# Shaping a nanobody against a Thermosynechococcus UPF0033 protein

The target is a UPF0033 domain-containing protein from Thermosynechococcus, possibly one domain of the full chain.

Target sequence: METLDLRGTPCPLNFVRTKLRLQQLPPQQPLEVWLDAGEPIEQVPDSLRMAGYEVLRIEPRQDYFALQVQRPA

Starting nanobody: QVQLVESGGGSVQAGGSLRLSCAASGKISRQYIVGWFRQAPGKEREGVAALRVSSGSTYYADSVKGRFTVSLDNAKNTVYLQMNSLKPEDTALYYCAALYMTLNPNINVEEYTYWGQGTQVTVSA

Predicted starting complex, target first:
Amino acid sequence: METLDLRGTPCPLNFVRTKLRLQQLPPQQPLEVWLDAGEPIEQVPDSLRMAGYEVLRIEPRQDYFALQVQRPA
Amino acid sequence: QVQLVESGGGSVQAGGSLRLSCAASGKISRQYIVGWFRQAPGKEREGVAALRVSSGSTYYADSVKGRFTVSLDNAKNTVYLQMNSLKPEDTALYYCAALYMTLNPNINVEEYTYWGQGTQVTVSA
């Protein structure tokens, strides 16, 4: 699974970068994105859902969050 | 991190109703699943009901379907469990819990990250 580290990247740039990377992947190919707590994890998943991407999983890590997201079929 | 505090437990006769509250410190994340669990003496903790905050979707254990309703009041940062038609077998310590969303349906106690301390519900015959 490809990983994109966006810790330290503020909204909305973290969302824009996630979208750009997803557009380079085949449909239904998961991308794991690392996001900070706070605004990034609270807002980026909703923004991706509104843009039509599939949020598969949010996994808390010790000091960040791992978001799994993909383009739909 | 979220801190969860349950309230509303007590004693009630069979057929009665209680409403449990789970107050959260700060706002409840839209990315949470919030669940209610219970543990009767000598039994394992089991899932009762859950609510996915982002969609409002709910789950219920078969043993409580049609009798219990889980809901969320965002303005109060509080999740409720309305328990109707209570039976003696509903007697347990009831816990509120939360986790960030996963693909797996919320049927596993081990997946929940944040837990309250519990509130006792006792249903007499």

The site considered here spans helical target residues (Ile41, Glu42, Pro45, Asp46, Arg49) and strand residues (Glu54 to Ile58, Pro60, Phe65). Numbering is sequential along each chain and follows no antibody scheme.

Nothing here has been made or tested: structures and outcomes alike are computed. Each step changes the nanobody's CDR loops and is compared with the parent sequence, the best design so far.

## Step 1: Ser54 and Thr102

Problem: The starting nanobody has no reliable placement on the target, so no contacts can be assigned. What do Ser54Trp in CDR2 and Thr102Ile in CDR3 do?

Solution: Computed binding goes down. The placement stays uncertain, leaving no contacts to explain why.

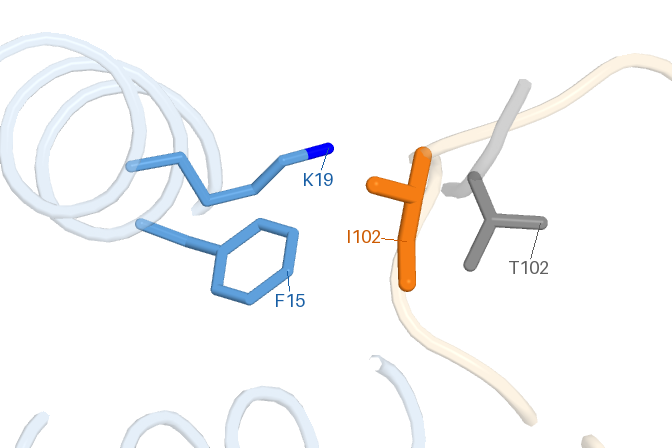
Thr102Ile near target Phe15 and Lys19, with the old binder overlaid on the new pose (old side chain gray, new orange, target residues blue). Each close-up shows one of several predicted models, with close polar atoms joined by dashes; a bond that most other predictions lack is treated as absent in the text.

## Step 2: Ser54

Problem: How does Ser54Trp fare alone, with no known partner for the serine?

Solution: The variant is a poorer predicted binder, still without a settled position.

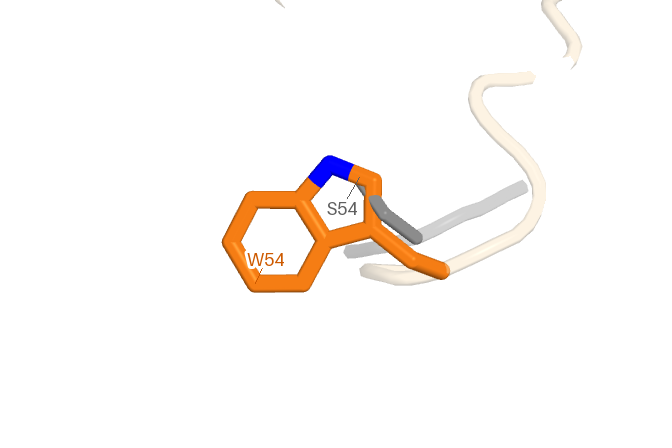
Ser54Trp, with no target residue close enough to draw.

## Step 3: Gln31

Problem: Gln31 in CDR1 also has no assignable contacts. What about Gln31Phe?

Solution: The change is predicted to be harmful. No trustworthy complex emerges, and the starting sequence stays.

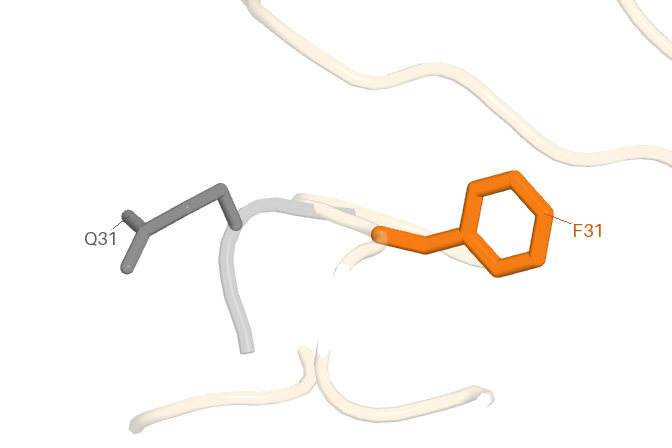
Gln31Phe, with no target residue in range.

## Step 4: Ser54, Met101 and Leu103

Problem: What happens when Ser54Trp joins Met101Asp and Leu103Ile in CDR3, all at positions without established partners?

Solution: The modelled interface improves greatly, and all three changes enter the parent sequence. The nanobody now has a defined position. Asp101 forms a salt bridge with target Arg49, and Trp54 rests against that same arginine. The backbones of Asp101 and Ile103 hydrogen-bond to those of target Ile58 and Leu56, and Ile103 also nestles against Leu56.

CDR3 thus appears to pair with a target strand, with a complementary charge holding it in register. This step cannot divide the credit, though Trp54 alone was not enough.

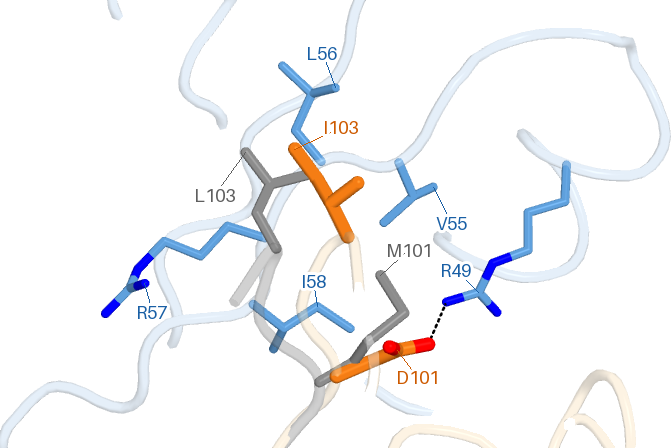
Met101Asp and Leu103Ile beside target Arg49, Leu56 and Ile58.

## Step 5: Arg30 and Ile103

Problem: Arg30 in CDR1 makes a salt bridge with target Asp46, while Ile103 holds target Leu56. What follows from Arg30Leu and Ile103Leu?

Solution: Computed binding falls sharply, and the placement becomes unreliable. Leucine cannot pair with a carboxylate, so the lost salt bridge is a plausible cause, but the changes are not separated.

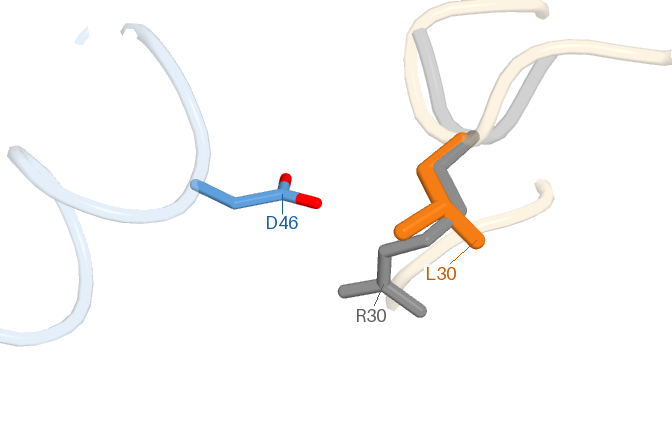
Arg30Leu and target Asp46, overlaid on the parent's pose.

## Step 6: Gln31 and Trp54

Problem: Gln31 hydrogen-bonds to target Asp46, Arg49 and the Glu42 backbone, and lies against Pro45 and Ile58. Trp54 leans on target Arg49. How do Gln31Tyr and Trp54Gln fare?

Solution: This is a far poorer predicted binder, with no dependable pose. Tyrosine probably cannot copy the amide's bonding pattern, and glutamine offers the arginine no aromatic face. Either could be responsible.

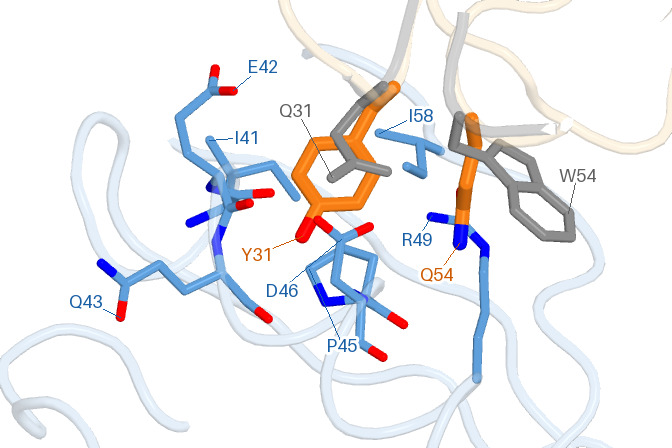
Gln31Tyr and Trp54Gln on the parent's pose, with target Glu42, Pro45, Asp46, Arg49 and Ile58.

## Step 7: Asp101

Problem: Asp101 pairs with target Arg49 and the Ile58 backbone. What does Asp101Met, a return to the original residue, do?

Solution: It is predicted to be very harmful, and the defined pose disappears. Methionine has the same backbone groups, so the short, charged side chain is probably what matters.

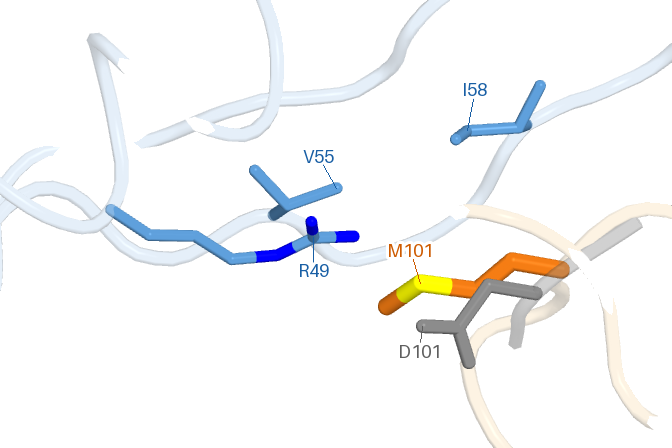
Asp101Met on the parent's pose, near target Arg49, Val55 and Ile58.

## Step 8: Arg30 and Tyr100

Problem: Arg30 binds target Asp46, and Tyr100 sits against target Ile58, Pro60 and Phe65. What comes of Arg30Lys with Tyr100Trp?

Solution: Computed binding goes down. Trp100 covers the same hydrophobic patch, but Lys30 only grazes target Glu42 and Asp46. The missing salt bridge may be the cost, although the larger ring could also contribute.

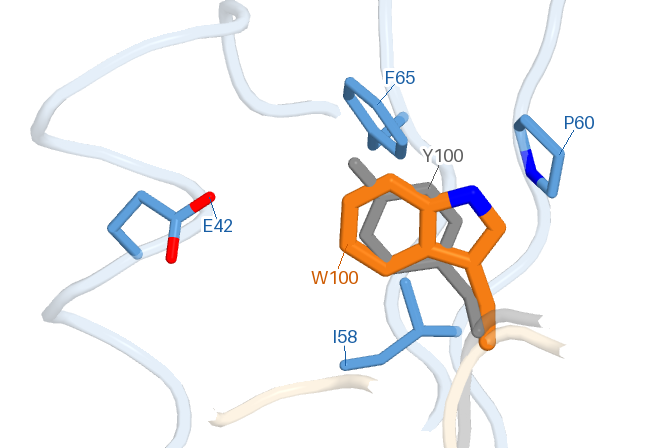
Tyr100Trp with target Glu42, Ile58, Pro60 and Phe65.

## Step 9: Gln31 and Thr102

Problem: Gln31 carries its hydrogen-bond network, whereas Thr102 just brushes target Leu56 and Arg57. What about Gln31Asn and Thr102Ile?

Solution: The modelled interface deteriorates badly, leaving no credible placement. Asparagine is one carbon shorter and may not reach glutamine's partners, though this pair cannot prove it.

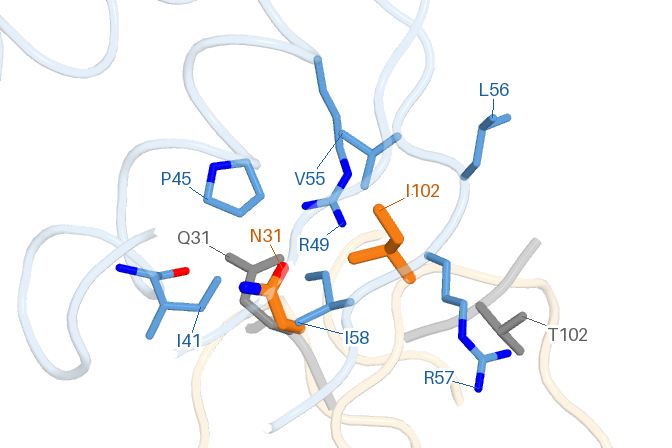
Gln31Asn and Thr102Ile on the parent's pose, with target Pro45, Arg49, Leu56, Arg57 and Ile58.

## Step 10: Leu99

Problem: Leu99 makes no lasting contact with the target. Does Leu99Gly matter?

Solution: The change is predicted to be harmless but brings no gain, so the parent keeps leucine. Glycine finds no partner either.

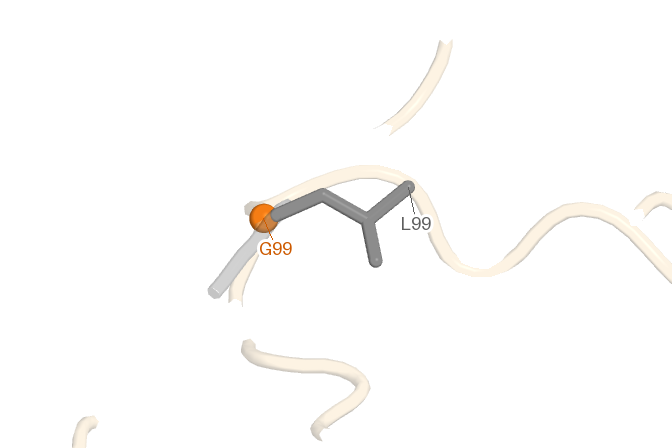
Leu99Gly, with no target residue nearby to draw.

## Step 11: Tyr100, Thr102 and Ile103

Problem: Tyr100 covers the hydrophobic patch, Thr102 skims the target strand, and Ile103 holds target Leu56. How does CDR3 take Tyr100Leu, Thr102Met and Ile103Asp?

Solution: Computed binding drops steeply, and the pose is no longer trustworthy. Losing an aromatic ring and putting a charge beside a leucine are both plausible causes.

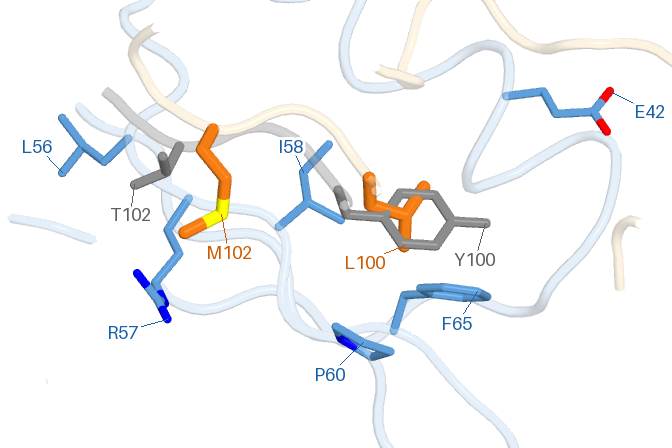
Tyr100Leu and Thr102Met with target Leu56, Arg57, Ile58, Pro60 and Phe65.

## Step 12: Asp101

Problem: What does Asp101Leu do at the position linking target Arg49 and Ile58?

Solution: The result is a much poorer predicted binder with an uncertain placement. Leucine branches like aspartate but has no charge, suggesting that shape alone is insufficient.

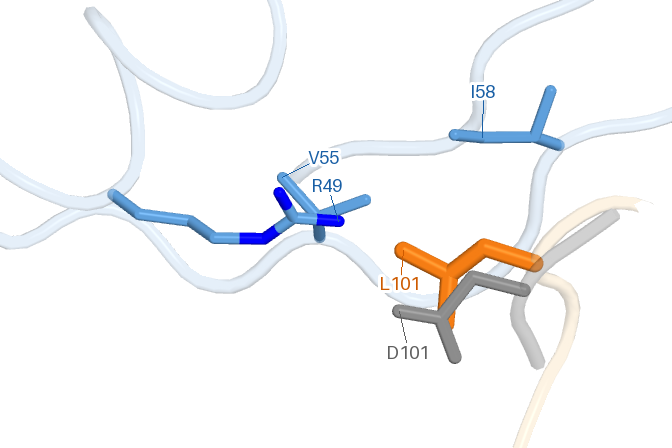
Asp101Leu on the parent's pose, beside target Arg49, Val55 and Ile58.

## Step 13: Ser29

Problem: Ser29 in CDR1 hydrogen-bonds to target Glu42. What is the effect of Ser29Arg?

Solution: It is predicted to be strongly harmful, and the nanobody loses its settled position. Despite the opposite charges, arginine may be too long for a spot where a small hydroxyl fits.

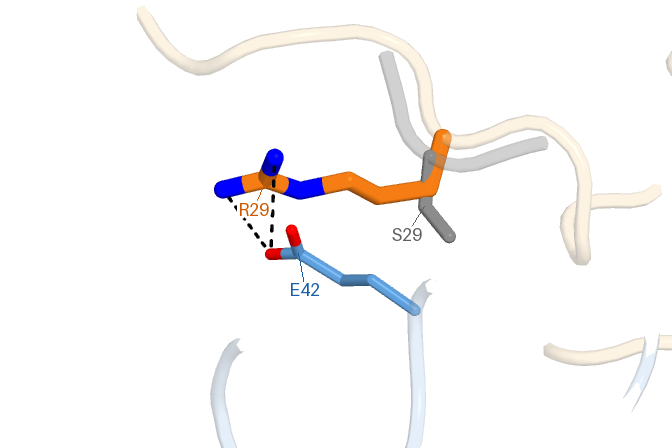
Ser29Arg and target Glu42.

## Step 14: Tyr32

Problem: Tyr32 in CDR1 has no persistent target partner. What does Tyr32Leu do?

Solution: Computed binding goes up substantially, and Leu32 joins the parent sequence. It has no persistent partner either, so its contacts do not explain the gain. It may help the neighbouring loop residues settle.

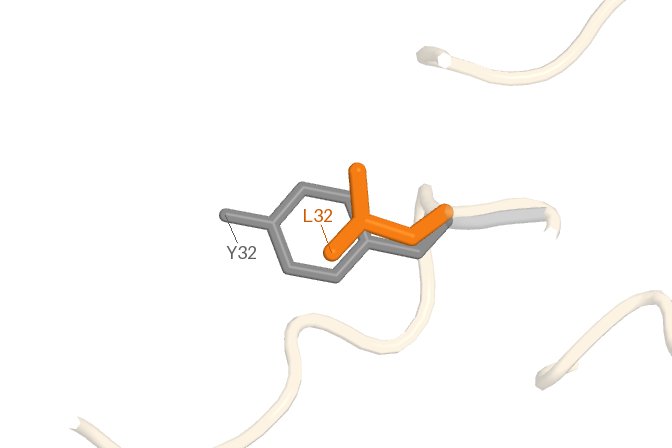
Tyr32Leu, with no target residue within drawing distance.

## Step 15: Ser29 and Thr102

Problem: Ser29 bonds to target Glu42, and Thr102 now hydrogen-bonds to the target's Leu56 backbone. What about Ser29Leu with Thr102Tyr?

Solution: The modelled interface deteriorates markedly. Leu29 loses touch with the target, and Tyr102 only skims target Leu56 and Arg57. The nanobody's Lys27 gains a contact with target Glu42, which apparently cannot offset the lost hydrogen bonds.

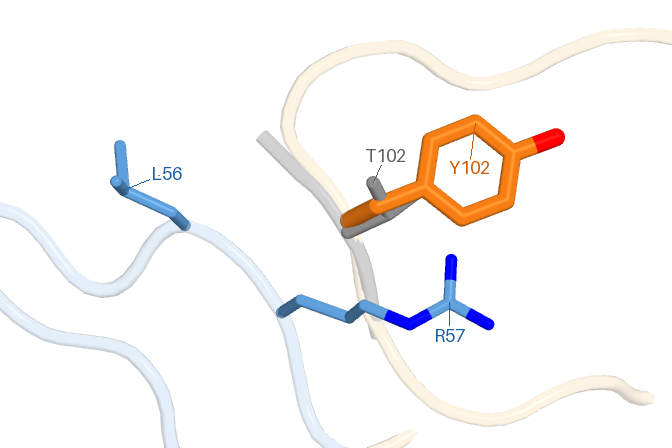
Thr102Tyr beside target Leu56 and Arg57.

## Step 16: Thr102 and Val109

Problem: Thr102 bonds to the target's Leu56 backbone, while Val109 has no stable contact. How do Thr102Ile and Val109Pro fare?

Solution: The pair is predicted to be helpful, and both enter the parent sequence. Ile102 trades the hydrogen bond for contact with target Arg57, perhaps along its nonpolar stem. Pro109 stays off the target but could stiffen CDR3, and either change may supply the gain. Isoleucine's acceptance here makes Gln31Asn the likelier culprit in step 9.

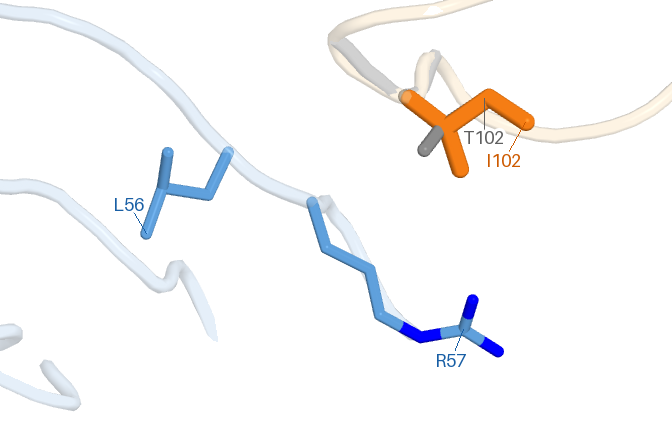
Thr102Ile next to target Leu56 and Arg57.

## Step 17: Trp54, Ile103 and Pro109

Problem: Trp54 rests on target Arg49, Ile103 holds target Leu56, and Pro109 has no steady partner. What follows from Trp54Arg, Ile103Leu and Pro109Val?

Solution: Computed binding declines. Arg54 still meets target Arg49, bringing like charges together, and the nanobody's Arg30 loses a backbone hydrogen bond with target Glu42. Leu103 keeps isoleucine's contacts and Val109 stays clear. Repulsion is a likely contributor, though it is not isolated.

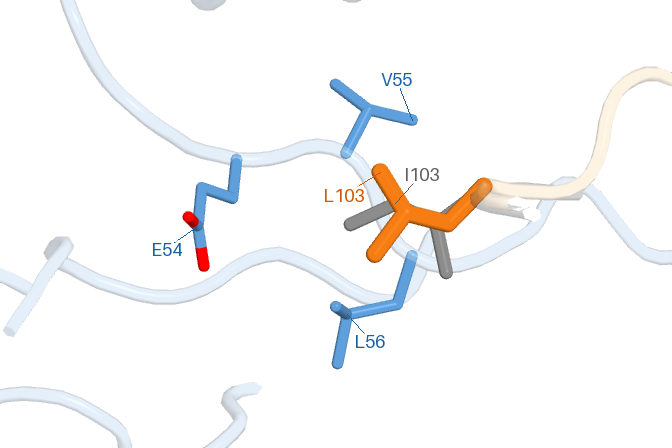
Ile103Leu with target Glu54, Val55 and Leu56.

## Step 18: Pro105

Problem: Pro105 in CDR3 has no regular contact with the target. Does Pro105Leu alter anything?

Solution: Computed binding is about level, and the parent stays. Leu105 finds no partner. Arg30 again loses its backbone bond with target Glu42, so that bond seems dispensable.

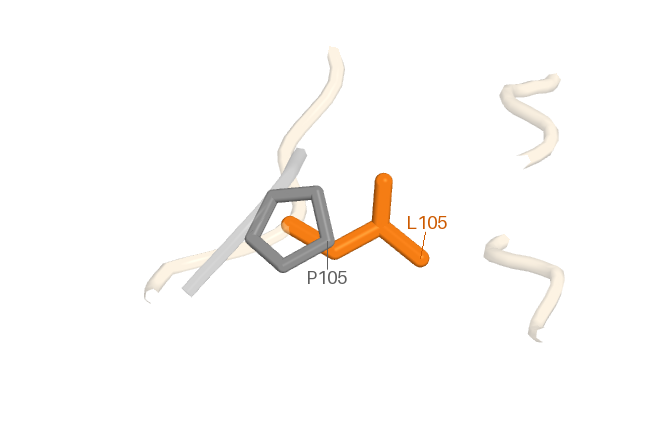
Pro105Leu, with no target residue close enough to show.

## Step 19: Arg30, Asp101 and Tyr114

Problem: Arg30 engages target Glu42 and Asp46, Asp101 binds target Arg49 and Ile58, and Tyr114 grazes target Pro60. What do Arg30Lys, Asp101Glu and Tyr114His do?

Solution: Together they give a far poorer predicted binder. Lys30 keeps the Asp46 salt bridge but not the Glu42 bond, and His114 drifts off the target. Glu101 keeps its backbone bond and lies against target Ile58, but no longer pairs with Arg49. Its extra carbon may misplace the charge, though the other changes could share the blame.

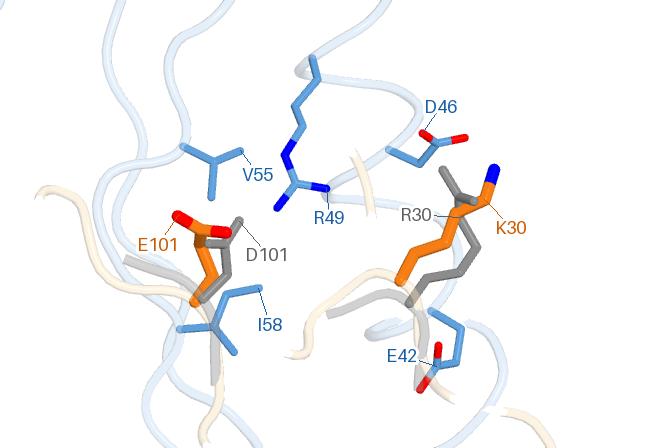
Asp101Glu and Arg30Lys with target Glu42, Asp46, Arg49 and Ile58.

## What this target wants

The best design comes from step 16 and carries Tyr32Leu, Ser54Trp, Met101Asp, Thr102Ile, Leu103Ile and Val109Pro. It is a far better predicted binder than the start, with a confidently modelled interface.

Final nanobody: QVQLVESGGGSVQAGGSLRLSCAASGKISRQLIVGWFRQAPGKEREGVAALRVWSGSTYYADSVKGRFTVSLDNAKNTVYLQMNSLKPEDTALYYCAALYDIINPNINPEEYTYWGQGTQVTVSA

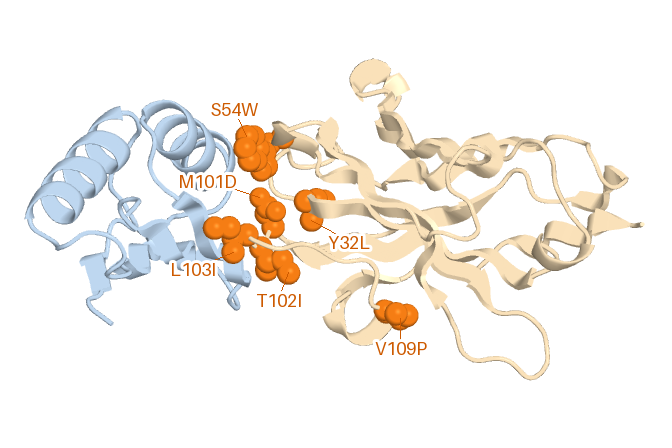
The final complex, with the target pale blue, the binder pale orange and side chains that differ from the start as orange spheres.

The predictions favor a CDR3 that pairs backbone to backbone with target Leu56 and Ile58. The clearest requirement is aspartate at binder position 101, facing target Arg49. Around it, they favor aromatic Tyr100 on the target's Ile58, Pro60 and Phe65 patch, and branched hydrophobic Ile102 and Ile103 against target Arg57 and Leu56.

On the helix, they favor a small Ser29 for target Glu42, a positive Arg30 for target Asp46, and the full reach of Gln31 across both and target Arg49. Trp54 gives that arginine an aromatic neighbour. Away from the contacts, Leu32 is favored, and possibly Pro109.

The predictions argue against hydrophobic residues at binder position 101 and bulky ones at 29. With less certainty, since these came in combinations, they also discourage lengthening Asp101, replacing Arg30 or Gln31, and placing a positive charge at 54 or a negative one at 103.